Designing an antibody Fv against a HicA family toxin

The target is a bacterial HicA family toxin from a type II toxin-antitoxin system.

Target sequence: MPKNIPSLKPKELIKLLEQAGCTFHREGKGDHCLYTREVDGKRRVVPIYMGAREMSPGYVLRIFRQFGFTDEEVESLLS

Starting Fv: VH: QVQLVQSGAEVKKPGASVKVSCKAFGYTSTSYYMHWVRQAPGQGLEWVGWIDIDSGNTNYAQKFQGRVTMTRDTSISTAYMELSRLRSDDTAVYYCARTIPGTDYLDIWGQGTMVTVSS VL: DIQMTQSPSSVSASVGDRVTIACRASESISILLNWYQQRPGKAPQLLIYAAKYLQSGVPSRFSGSGSGTDFTLTINSLQPEDFATYYCQQSYNTPWTFGGGTKLEIK

Folding the sequences together gives this model.
């Protein structure tokens, strides 16, 4: 269970995702970029909204969950 | 300036259906969620569900599953909530509210639509 | 579903007072707790998101704190326009759920 989830700028979220093994895929619609993560032989493709000055903690958690990170993994990545 | 404007009050009989509209002004992107929240007279707030305006995918609270349908028409920037098989305890003000892209909270709300269900 | 319990259900206070409202979740929701203000006859308005961040345009006399299951909204130096009903709401899991509300009345 993540105790503290930060508000992040898009580039800060991307940096954490890249450190955790996510890679840029392509640009998407409406200021979104698509990133991918391969885990357990499955490829997850997640659109990330890049147009905000800062992303809310709830949005940040939702993005990590869409990539298949467990809450324990998210806690570790955000600590 | 973003604004959500809802359709007018409705009076319905038990067993009927109602469809409430919510038109967005001042924002042209379809990359957002529209939520519906209701409030019975003198009562608190109750989340009905959301629709992803871009994809049309929905998520409904279990108590409304099977009775609620949320749709949208992106060409006129309008979201809809239809509630069927109405009963008297569905009497409430129904609000639309949206999340701003990149957020997970309801910062912009419509003015509310009173739906009265009476026999 | 995650139940949200607010206390007190109502509070009577005077302009200039400090008021504290509690919200408890039935299970941990991390920091994903929002606060809304509803003036009579109006739609709710967001005050605070993620437990402690003030929405743009919200006066600094409002503050929030907490994580896990226990959360607090504090209003310092109460103003006439603050007499309203306040709701907490969790965004951790669907269905999103609200507390029962706290009605703040002028003494």

The starting design sits over target Ser56, Pro57 and Gly58. In CDR-H3, VH Gly102 and Asp104 hydrogen-bond to Ser56, while VH Pro101 rests against target Tyr49. VL Ile31, Leu32, Tyr49 and Ala50 gather around target Pro57. VL Ser28 and Ser30 meet the target's N-terminus, and VL Tyr92 reaches its helical residues Leu61, Arg65 and Asp71.

Residues are numbered sequentially along each chain. All structures and outcomes here are computed, and none has been confirmed by experiment. Each mutant is made from, and compared with, the best design so far, called the incumbent.

1. By the model's reckoning, the VL Y92K mutant is a far weaker binder than the incumbent. In CDR-L3, Tyr92 lies against target Met1, Leu61 and Arg65 and hydrogen-bonds to Arg65 and Asp71. With lysine, the Fv cannot be placed reliably. Losing the ring and bringing a positive charge near Arg65 are both plausible causes. Tyrosine stays.

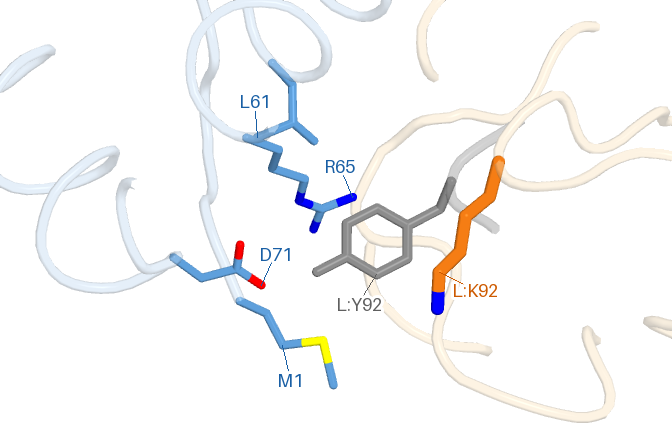
VL Y92K beside target Met1, Leu61, Arg65 and Asp71, with the old side chain gray, the new one orange and target residues blue. In every panel, a dashed line is a polar contact in that particular model; the description keeps to bonds found in a majority of the models.

2. In the VL S30T mutant, predicted recognition of the target is better. The CDR-L1 serine hydrogen-bonds to the backbone of target Pro2, whereas threonine only grazes Met1, Pro2, Lys3 and Ile5. Elsewhere, VH Ser31 gains contact with target His32, and VH Tyr33 with target Arg62, so the benefit may come from a small shift of the whole Fv. This mutant becomes the incumbent.

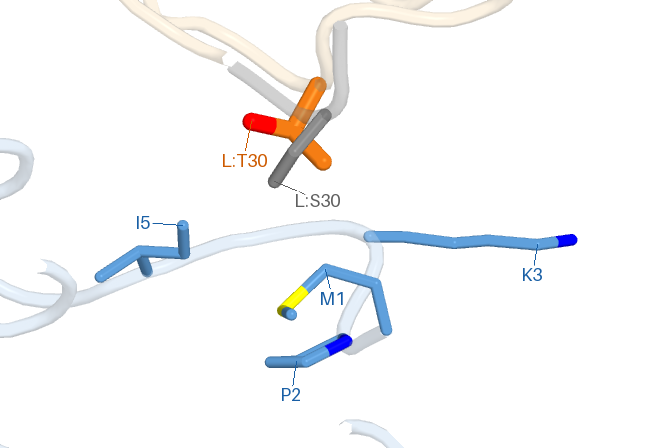
VL S30T beside target Met1, Pro2, Lys3 and Ile5.

3. Introducing VH S31M and VL L32I increases the binder's predicted affinity. In CDR-H1, methionine keeps serine's contacts with target His32 and Pro47 and also reaches Lys29. In CDR-L1, isoleucine stays on target Pro57 and Gly58 but exchanges Ile5 for Leu61. Either edit could improve nonpolar packing, and their effects cannot be separated. Both are carried forward.

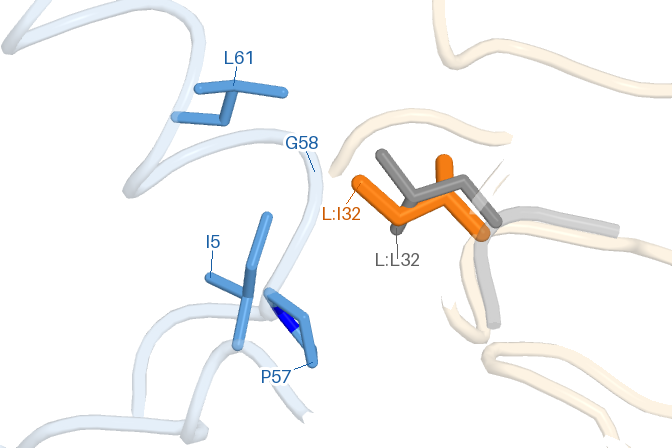
VL L32I among target Ile5, Pro57, Gly58 and Leu61.

4. The VH G102D edit sharply decreases computed affinity. Gly102 forms a main-chain hydrogen bond with the backbone of target Ser56, and the aspartate mutant has no dependable binding mode. Such a close approach probably leaves little room for a side chain. Glycine is retained.

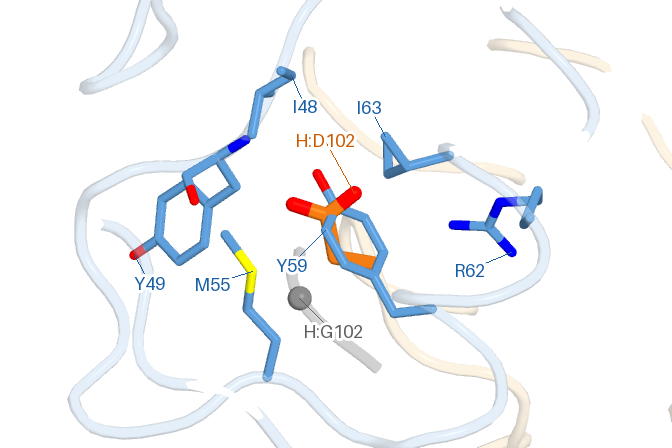
VH G102D laid onto the earlier design's pose, near target Tyr49, Met55, Tyr59 and Arg62.

5. After VH M31D and G102D, the binder is expected to hold the target far more loosely than the incumbent does. No credible complex emerges to preserve Met31's packing on target Lys29, His32 and Pro47, or Gly102's bond to Ser56. Since G102D is damaging alone, this says little about M31D. Neither is kept.

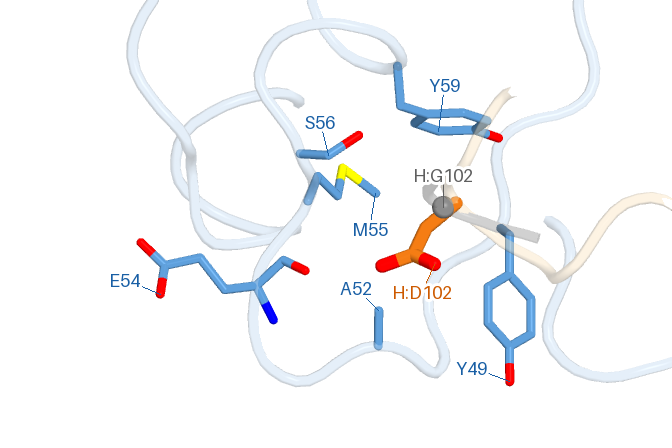
VH G102D near target Tyr49, Met55, Ser56 and Tyr59.

6. Where VH M31D and VL T30S are made, modelled affinity falls steeply. Asp31 touches and hydrogen-bonds to target His32 but gives up Lys29 and Pro47, while Ser30 recovers its bond to target Pro2. VL Tyr92 gains packing and a hydrogen bond with target Arg65, and VL Ile32 loses target Leu61. The new hydrogen bonds seemingly fail to repay the lost packing, although neither edit can take sole blame. The incumbent stands.

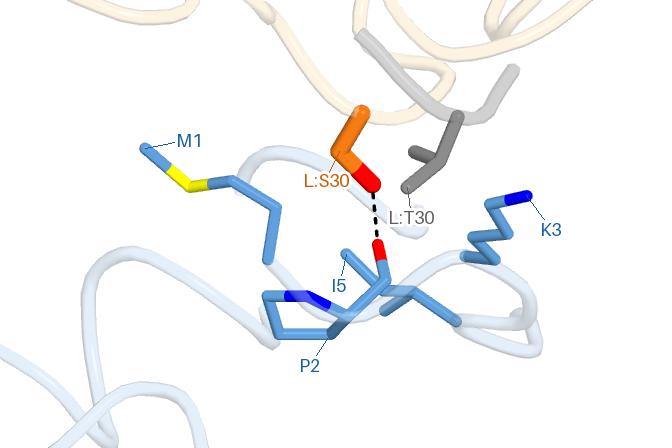
VL T30S beside target Met1, Pro2, Lys3 and Ile5.

7. The model rates the VL A50R mutant a much weaker binder than the incumbent. Ala50 in CDR-L2 sits against target Pro57, and with arginine the Fv's position becomes uncertain. A long, charged side chain probably cannot fit where a methyl group meets the proline ring. Alanine stays.

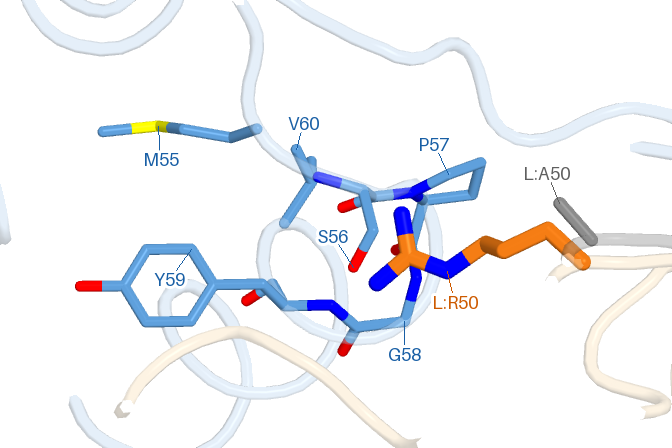
VL A50R laid onto the earlier design's pose, beside target Met55 through Val60.

8. In the VL Y92R mutant, predicted recognition is far poorer. The incumbent's Tyr92 contacts target Met1 and Leu61 and makes a backbone hydrogen bond to Arg65, but arginine yields no trustworthy arrangement. Together with the lysine result, this suggests that the site prefers an aromatic ring to a flexible cation. The edit is dropped.

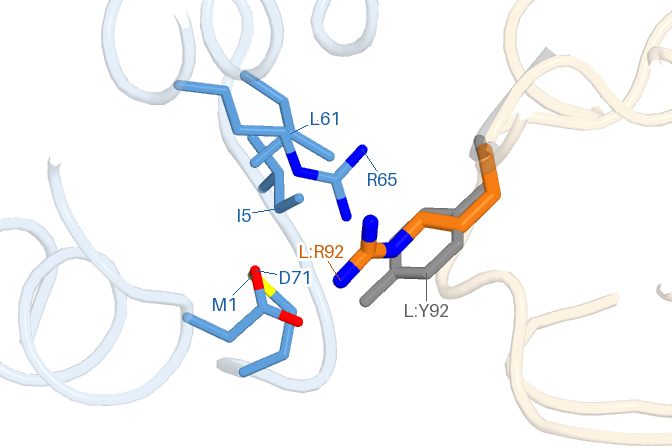
VL Y92R laid onto the earlier design's pose, near target Met1, Leu61, Arg65 and Asp71.

9. Introducing VH M31I and I100V raises computed affinity. VH Ile31 keeps target His32 and Pro47 but lets go of Lys29, and VL Ile32 loses target Leu61, so neither lost contact appears essential. VH position 100, in CDR-H3, has no consistent target contact before or after. The contacts do not explain the gain or show which edit supplies it. Both enter the incumbent.

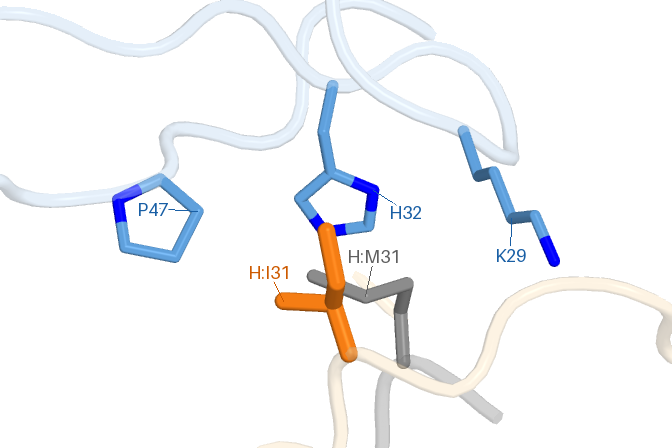
VH M31I beside target Lys29, His32 and Pro47.

10. Together, the VH P101F and D104N edits greatly decrease predicted affinity. Pro101 leans on target Tyr49, while Asp104 hydrogen-bonds to target Ser56 and lies against Gly58. The mutant cannot be docked with confidence. Phenylalanine adds bulk and removes proline's restraint on the loop, and asparagine removes a charged hydrogen-bond acceptor, so either might be responsible. Neither is retained.

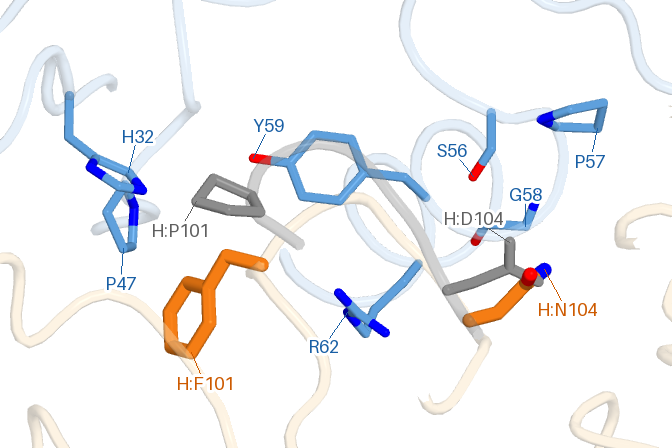
VH P101F and D104N laid onto the earlier design's pose, near target His32, Pro47, Ser56 and Gly58.

11. After VH G102D and VL T30S, the modelled grip on the target is far looser than the incumbent's. Beforehand, Gly102 bonds to target Ser56 and Thr30 skims the target's N-terminus. Afterwards, no well-defined complex is found. Restoring serine evidently does not rescue G102D, and both edits are discarded.

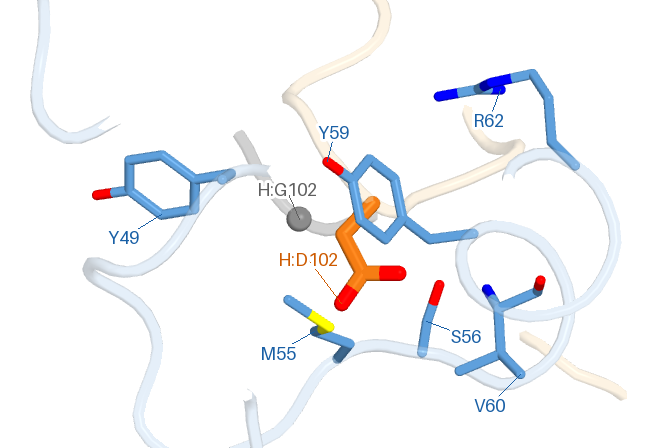
VH G102D laid onto the earlier design's pose, near target Tyr49, Ser56, Tyr59 and Arg62.

12. Where VH G102K is made, predicted affinity plunges. The glycine's backbone pairing with target Ser56 gives way to an uncertain placement of the Fv. Because both charges fare badly here, the likelier problem is bulk, or the loss of a backbone conformation that glycine adopts easily. Glycine stays.

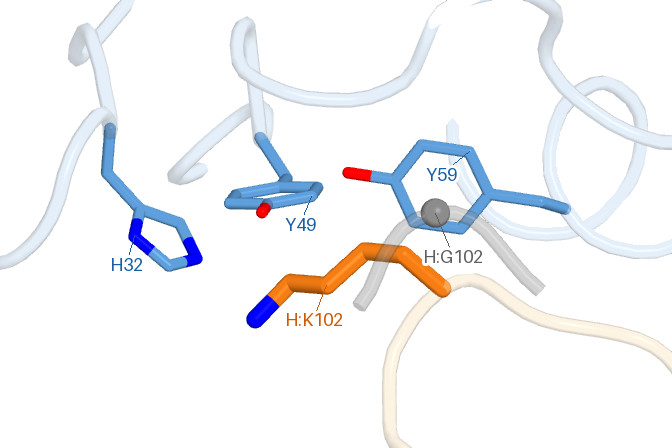
VH G102K near target His32, Tyr49 and Tyr59.

13. By the model's estimate, the VH D107G mutant is a stronger binder than the incumbent. Neither residue makes a lasting target contact from this position at the base of CDR-H3. However, VH Thr103 now settles against target Ser56, and VL Thr30 against target Met1. The effect is presumably indirect, perhaps through a loop that is freer to adjust. This mutant becomes the incumbent.

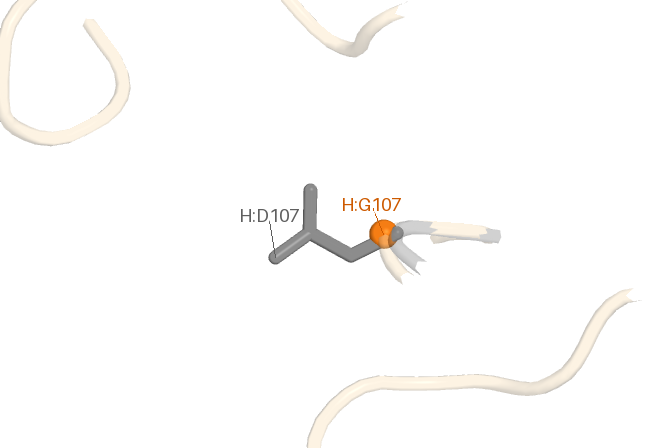
VH D107G, with no target residue close enough to be drawn.

14. In the mutant carrying VH I31D and G102D, computed recognition is much poorer. The incumbent uses these positions to cover target His32 and Pro47 and to bond to Ser56, whereas the mutant finds no reliable seat. G102D could account for the whole loss, leaving the cost of Asp31 unresolved. Neither edit is kept.

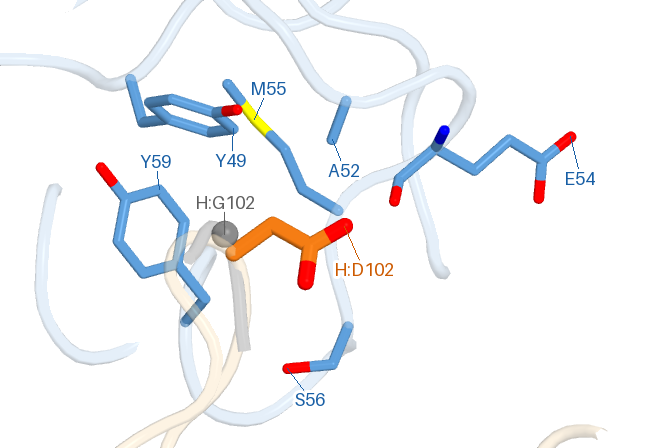
VH G102D laid onto the earlier design's pose, near target Tyr49, Glu54, Met55 and Ser56.

15. Introducing VH P101F and D104N into the incumbent, which now carries VH Gly107, greatly lowers predicted affinity. No convincing interface replaces Pro101's contact with target Tyr49 or Asp104's with Ser56 and Gly58. Whatever freedom Gly107 gives the loop, it does not accommodate this pair, and the incumbent stands.

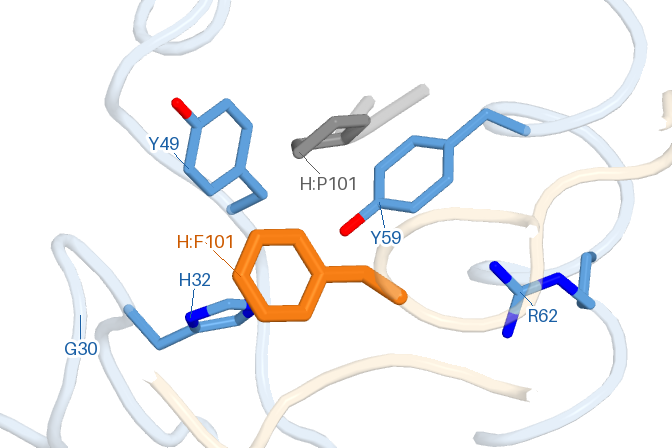
VH P101F laid onto the earlier design's pose, near target His32, Tyr49, Tyr59 and Arg62.

The best design overall is mutant 13, which differs from the start by VH S31I, I100V and D107G and VL S30T and L32I. It is predicted to bind far better than the starting Fv, and its interface is modelled with confidence.

Final Fv: VH: QVQLVQSGAEVKKPGASVKVSCKAFGYTSTIYYMHWVRQAPGQGLEWVGWIDIDSGNTNYAQKFQGRVTMTRDTSISTAYMELSRLRSDDTAVYYCARTVPGTDYLGIWGQGTMVTVSS VL: DIQMTQSPSSVSASVGDRVTIACRASESITIILNWYQQRPGKAPQLLIYAAKYLQSGVPSRFSGSGSGTDFTLTINSLQPEDFATYYCQQSYNTPWTFGGGTKLEIK

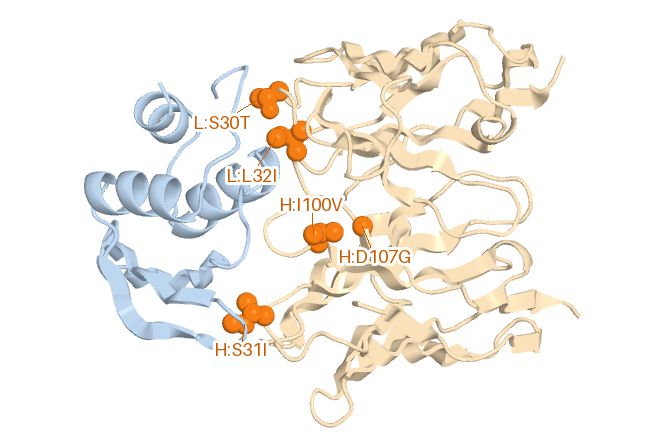
The final complex, with the target pale blue, the binder pale orange and side chains that differ from the start as orange spheres.

The predictions favor a close fit around target Ser56, Pro57 and Gly58. On the VH side, this means glycine at 102 for the backbone hydrogen bond, supported by Pro101, Thr103 and the hydrogen-bonding Asp104. On the VL side, it means a small residue at 50 and aliphatic side chains at 31 and 32 around target Pro57.

Farther out, they favor tyrosine at VL 92 against target Leu61 and Arg65, threonine over serine at VL 30, and glycine over aspartate at VH 107, away from the contact surface. A nonpolar residue at VH 31 appears to suit target His32 and Pro47, although that evidence comes only from paired edits. The changes to avoid are charged side chains at VH 102, cations at VL 50 or 92, and the pairings of VH P101F with D104N and of VH M31D with VL T30S.